How does a helical binder cover a surface where oily and charged groups lie side by side? This site on a phage head-tail adapter protein from Cupriavidus presents phenylalanine rings, small alanines and a methionine near several glutamates, and burying any of them means making up for the water displaced.

Target sequence: MGFDPAVFWSAFRSAGMLTTASWSGGPDFDVGFEEPETLMVEGALHVAERTIEYQTQDAPTLRRDDVVTIDGKRYRLSQTPQKQGDGFFSRAVLETAP

The starting minibinder, 89 residues long: NNERRGKLSPEDRREIKRMFREVEERLEELEEAVRNGSDESEIMEKFLQLIELIRELIREVKRSGDREDARKVARIARRVRKVLRELAQ

All structures and outcomes here are computed, and none has been confirmed by experiment. Each mutant is made from, and compared with, the best design so far, called the template. Replacements always refer to the binder.

What happens when R55I in helix 2 is combined with L87S and A88N in helix 3?

Prediction: The mutant underperforms in silico. Ile55 touches target Ala15 just as the arginine does. The small, polar Ser87 keeps target Phe3 but no longer reaches Phe8, while Asn88 settles against target Pro5. Elsewhere, binder Leu84 leaves Pro5 and binder Arg75 loses its salt bridge to target Glu37. Polar groups may be poor partners for these nonpolar rings, though no single replacement can be blamed.

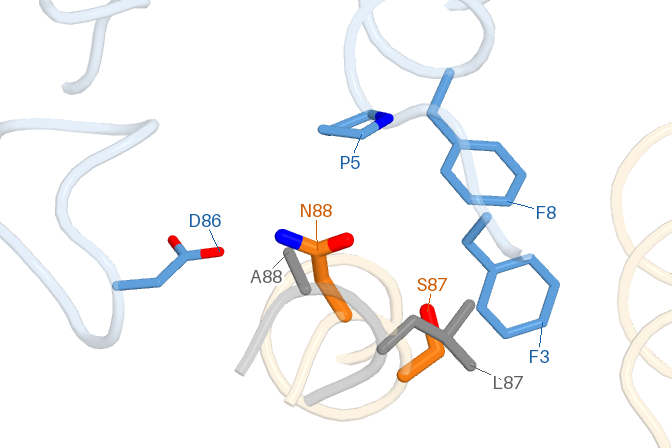
A88N and L87S near target Phe3, Pro5, Phe8 and Asp86, with old side chains gray, new ones orange and target residues blue. These views use one predicted model apiece and draw its polar contacts as dashes; some don't hold up in repeat predictions, and the text doesn't count them.

How does the starting design respond to a ring in each of these helices, I58H and L87F?

Prediction: The modelled interface deteriorates. Binder Ile58 lies against target Gly16 and Met17; histidine gives up Met17 and hydrogen-bonds to the backbone of target Ala15. Phe87, despite its size, retains target Phe3 without Phe8. Binder Val80 also loses Met17, and binder Leu84 loses target Pro5 and Phe89, so the hydrogen bond may not repay the lost packing.

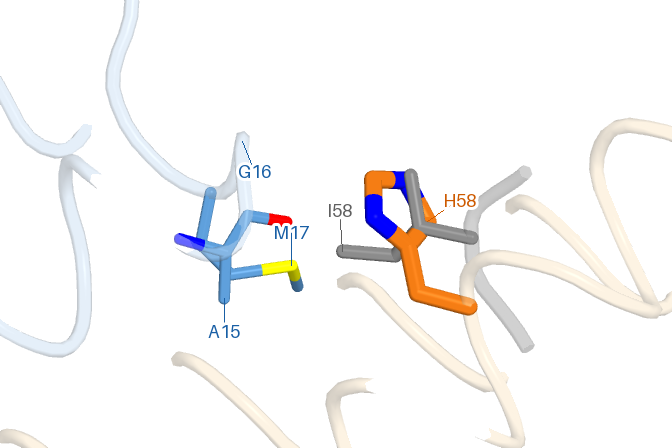
I58H beside target Ala15, Gly16 and Met17.

What does F47Y, which adds a hydroxyl to a ring in helix 2, do?

Prediction: It is expected to hurt. Binder Phe47 sits among target Phe8, Ala11 and Phe12, where a hydroxyl would plausibly shed water without finding a partner. The mutant cannot be placed reliably on the target, however, so its contacts are unknown and this explanation is tentative.

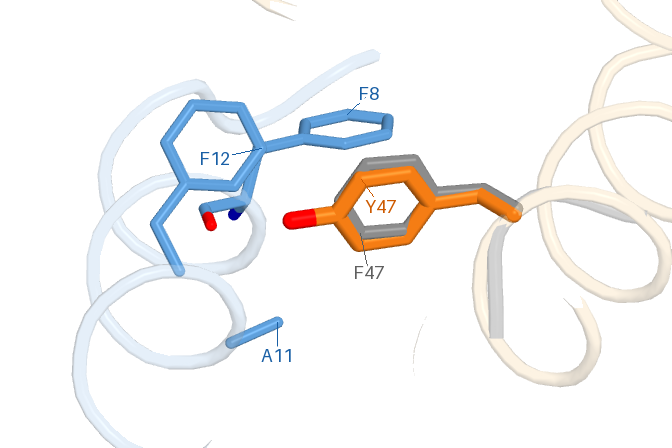
F47Y overlaid on the template's pose, with target Phe8, Ala11 and Phe12.

What follows from making I51K and I58V in helix 2 together with L87I?

Prediction: The modelled interaction gets weaker. Lys51 keeps target Ala11 but loses Phe12, the shorter Val58 keeps target Gly16 but loses Met17, and Ile87 keeps target Phe3 but loses Phe8. The salt bridge from binder Arg81 to target Glu34 also goes. A charge on a nonpolar patch and reduced reach could both contribute.

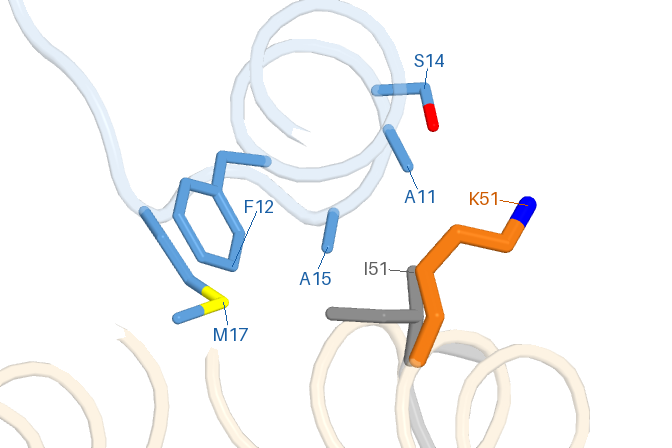
I51K with target Ala11, Phe12, Ser14, Ala15 and Met17.

How does A88M, near the end of helix 3, fare?

Prediction: This mutant outperforms the starting design in silico and becomes the template. Alanine only grazes target Pro5 and Asp86, whereas methionine rests on target Phe3 and Pro5. Binder Met44 also gains Phe3, although binder Leu84 loses Pro5. The long, flexible side chain probably covers nonpolar surface beyond the reach of a methyl group.

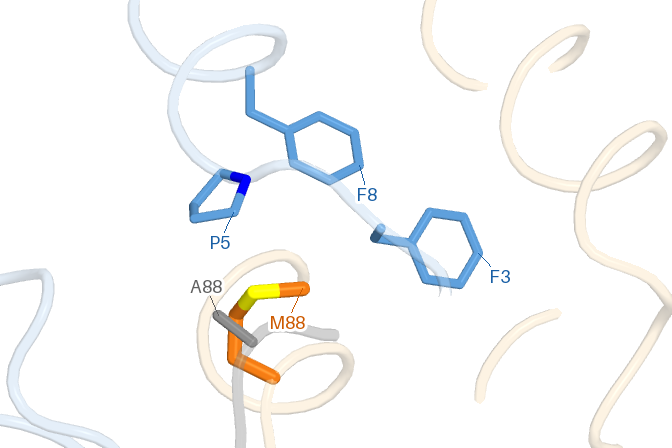
A88M beside target Phe3, Pro5 and Phe8.

What comes of the neighboring helix 2 replacements I43L and M44Q?

Prediction: The modelled interface is about as good as before, and the template stays. Both positions let go of target Phe3, though Gln44 still touches Phe8. Other changes may cancel out: binder Leu48, Arg71 and Arg81 pick up target Phe8, Glu37 and Trp9, respectively, while binder Phe47 loses target Ala11 and binder Leu87 loses Phe8.

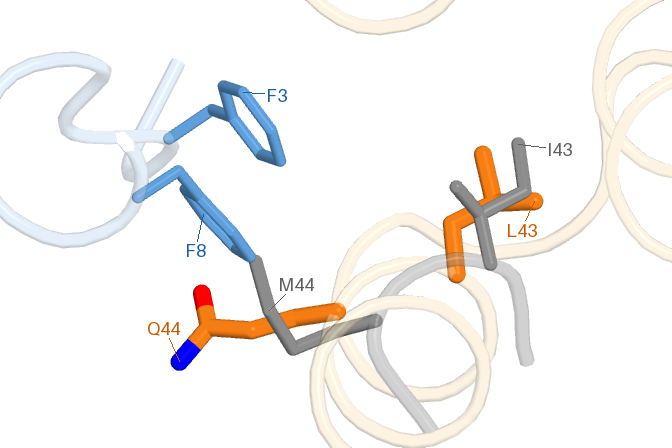
M44Q and I43L near target Phe3 and Phe8.

What if M44Q is paired with L87M?

Prediction: The modelled interface improves, and both replacements join Met88 in the template. Gln44 lies against target Phe3 and Phe8, like the methionine before it, and Met87 keeps Phe3 while dropping Phe8. Binder Leu48 gains Phe8 and binder Leu84 gains target Phe3 and Pro5, as binder Glu40 and Ile43 release Phe3. The benefit may come from this repacking, but neither replacement can be credited alone.

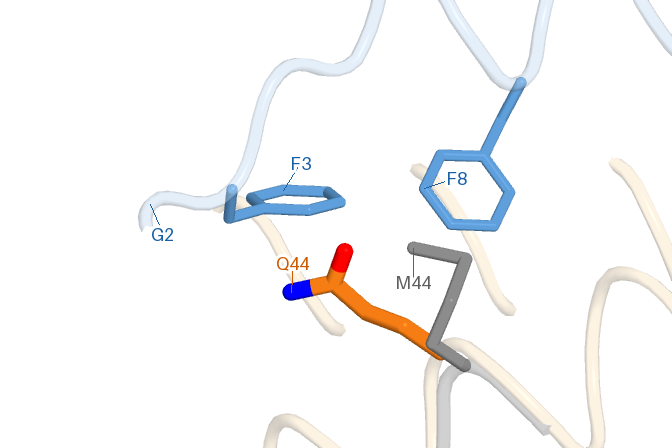
M44Q with target Gly2, Phe3 and Phe8.

What is the effect of F47I, which swaps a helix 2 ring for a branched chain?

Prediction: The mutant underperforms in silico. Binder Phe47 spans target Phe8 and Phe12, but isoleucine reaches only Phe8. Being hydrophobic seems insufficient here; the broad face of a phenyl ring probably matters for bridging the target's rings.

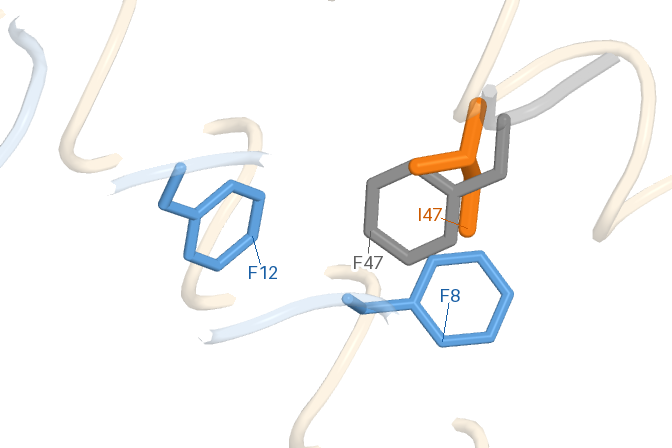
F47I beside target Phe8 and Phe12.

How do L48K and R55V, which shift a positive charge along helix 2, affect the design?

Prediction: The modelled interaction gets much weaker. Binder Leu48 leans on target Phe8, whereas lysine finds no lasting partner. Val55 preserves the contact with target Ala15, but binder Ile58 slips off target Met17. Putting a charge beside the aromatic patch is a plausible cause, though its effect cannot be separated from that of valine, a poor helix former.

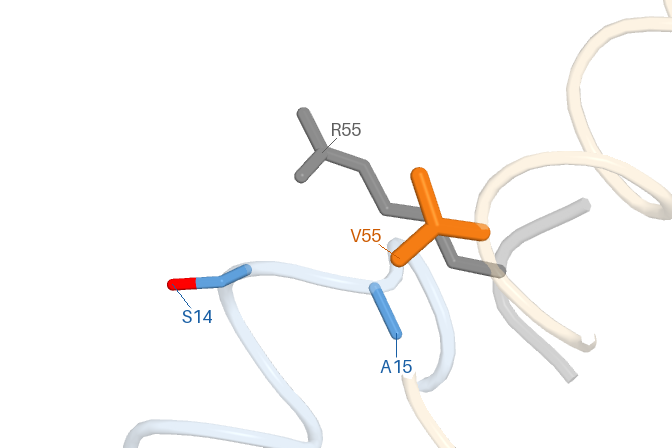
R55V near target Ser14 and Ala15.

What do the aromatic replacements L48W in helix 2 and R81Y and L84Y in helix 3 do together?

Prediction: They are expected to hurt badly. Trp48 moves from target Phe8 to Val7 and Ala11. Tyr81 retains target Phe12 but forfeits arginine's contacts with Trp9 and Gly32 and its salt bridge to Glu53. Tyr84 hydrogen-bonds to the backbone of target Pro5 but loses Phe3. The rigid rings may crowd the interface, and tyrosine cannot supply arginine's charge.

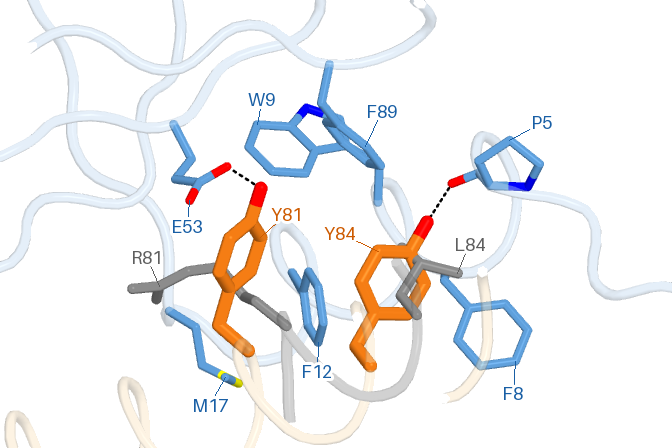
R81Y and L84Y among target Pro5, Phe8, Trp9, Phe12, Glu53 and Phe89.

What happens with R78T and R81N, which put short neutral side chains on helix 3?

Prediction: The modelled interface deteriorates sharply. Thr78 still touches target Glu34, but without a salt bridge. Asn81 trades the salt bridge to target Glu53 for a hydrogen bond and loses Trp9, Phe12 and Gly32. Binder Leu84 also comes away from target Phe3 and Pro5. Arginine at 81 probably serves through both its long stem and its charged tip, although this pair does not isolate it.

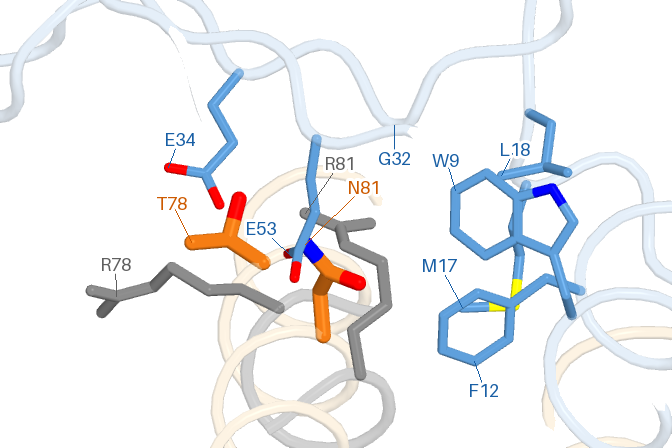
R81N and R78T with target Trp9, Phe12, Gly32, Glu34 and Glu53.

How does L84M in helix 3 compare with the template?

Prediction: The modelled interaction gets weaker. Methionine keeps target Phe8, Phe12 and Phe89 but lacks leucine's contacts with Phe3 and Pro5. Nearby, binder Met88 loses target Phe88 and Phe89. Leucine and methionine are similar in size and both nonpolar, so leucine's forked shape is the likely advantage.

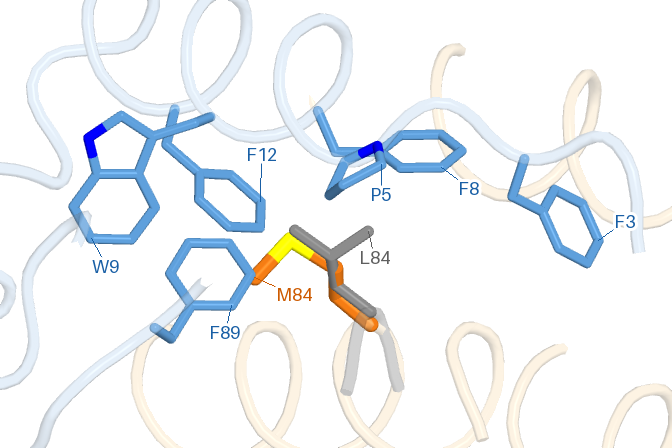
L84M among target Phe3, Pro5, Phe8, Trp9, Phe12 and Phe89.

What results from L84I and M88I, about a helical turn apart?

Prediction: The mutant underperforms in silico by a wide margin. Ile84 holds target Phe8 and Phe12 but misses Phe3, Pro5 and Phe89. Ile88 holds target Pro5 but misses Phe3, Phe88 and Phe89. Isoleucine branches right next to the backbone, which may keep it from extending among these rings.

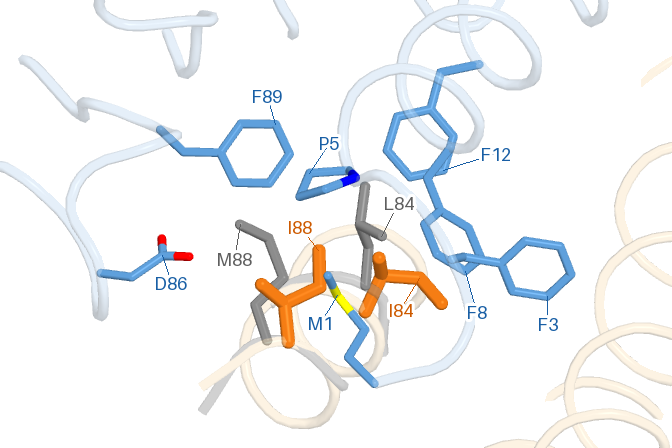
M88I and L84I near target Phe3, Pro5, Phe8, Phe12 and Phe89.

What does R85L, which removes a charge from helix 3, do?

Prediction: It is expected to make little difference, and the template keeps arginine. Binder Arg85 forms a salt bridge with target Glu53, while leucine turns to target Phe89. The nonpolar contact may compensate, especially as binder Arg81 still pairs with Glu53.

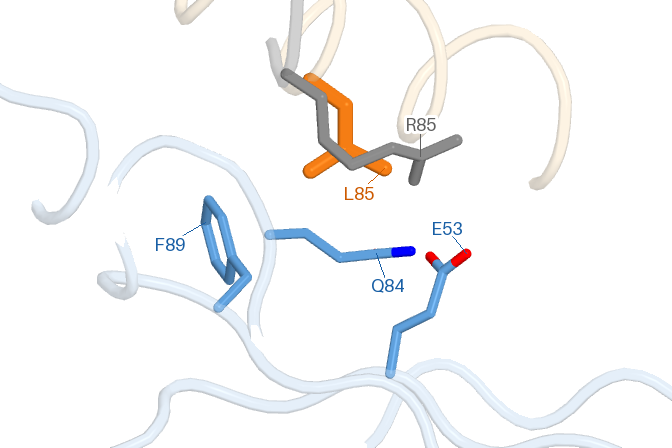
R85L with target Glu53, Gln84 and Phe89.

How does Q44F, which places another aromatic ring on helix 2, perform?

Prediction: The modelled interface deteriorates. Binder Gln44 touches target Phe3 and Phe8, but phenylalanine meets only Phe8. Methionine and glutamine can both reach the two rings, suggesting that a flexible, unbranched chain matters more here than hydrophobicity.

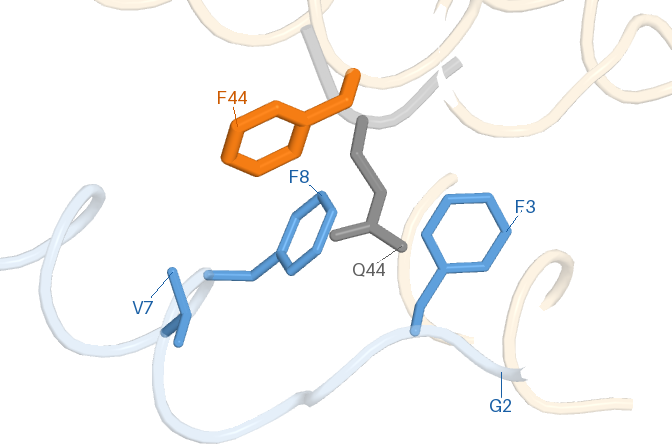
Q44F beside target Gly2, Phe3, Val7 and Phe8.

What is the outcome of I51H, in the middle of helix 2?

Prediction: The modelled interaction gets far weaker. Binder Ile51 covers target Ala11 and Phe12. Histidine touches target Ala11 and Ala15 and hydrogen-bonds to Ser14 and the Ala11 backbone, but it abandons Phe12, as lysine does at this position. Hydrogen bonds that water could equally provide probably cannot make up for lost nonpolar packing.

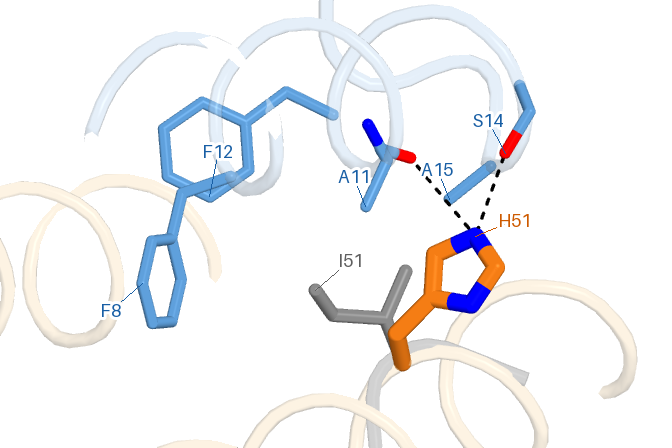
I51H with target Phe8, Ala11, Phe12, Ser14 and Ala15.

What happens when L48M in helix 2 accompanies R78K and E86D in helix 3?

Prediction: The modelled interaction gets stronger, and all three replacements enter the template. Met48 keeps target Phe8 and adds Ala11. Lys78 stays against target Glu34 but loses the salt bridge, and binder position 86 makes no consistent contact with either side chain. Methionine's wider reach is the most visible gain, but the contacts cannot establish which replacement is responsible.

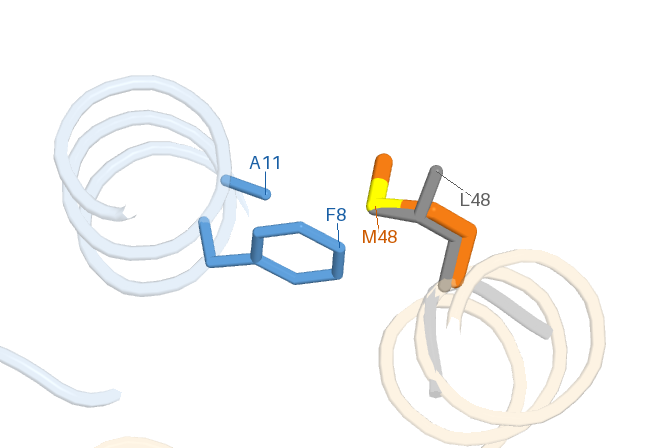
L48M beside target Phe8 and Ala11.

How does the template respond to E40Q in helix 2 with L84A and M88L in helix 3?

Prediction: The combination is expected to hurt considerably. Gln40 rests on target Phe3, which the glutamate only brushes, and Leu88 exchanges target Phe88 for Phe8. Ala84 keeps target Phe8 and Phe12 but loses Phe3, Pro5 and Phe89. Binder Gln44 and Met48 also lose Phe8, and binder Val80 loses Phe12. A gap left by alanine is a likely contributor, consistent with the other mutants at 84.

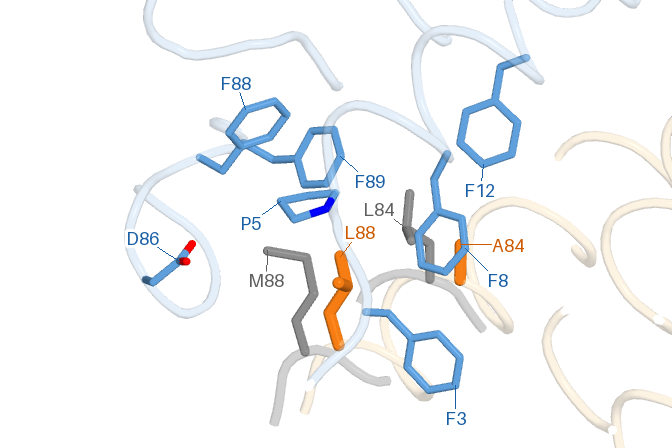
M88L and L84A among target Phe3, Pro5, Phe8, Phe12, Phe88 and Phe89.

The best design overall carries M44Q, L48M, R78K, E86D, L87M and A88M. It far outperforms the starting design in silico, and its interface is predicted with confidence.

Its sequence: NNERRGKLSPEDRREIKRMFREVEERLEELEEAVRNGSDESEIQEKFMQLIELIRELIREVKRSGDREDARKVARIAKRVRKVLRDMMQ

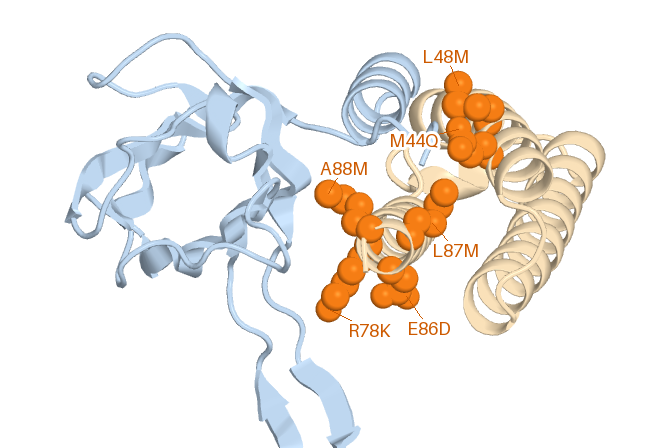
The whole final complex, with the target pale blue, the binder pale orange and side chains that differ from the start as orange spheres.

Against this target, the predictions favor closely fitted nonpolar side chains over the aromatic patch, with basic residues facing the glutamates beside it. On binder helix 3, they favor leucine at 84, among target Phe3, Pro5, Phe8, Phe12 and Phe89, and a long, flexible methionine at 88. On helix 2, they favor phenylalanine at 47, across target Phe8 and Phe12, and nonpolar isoleucine at 51, over Ala11 and Phe12. Single replacements support each of these, as well as glutamine over a rigid ring at 44.

Less directly, combined replacements point to methionine at binder positions 48 and 87, isoleucine at 58 against target Met17, and arginine at 81, which lies along target Trp9 and Phe12 while pairing with Glu53. The salt bridges from binder positions 78 and 85 appear dispensable.

The predictions argue against shrinking, enlarging or reshaping binder Leu84, altering the ring at 47, putting a charge at 48 or 51, and giving up nonpolar packing in exchange for new hydrogen bonds.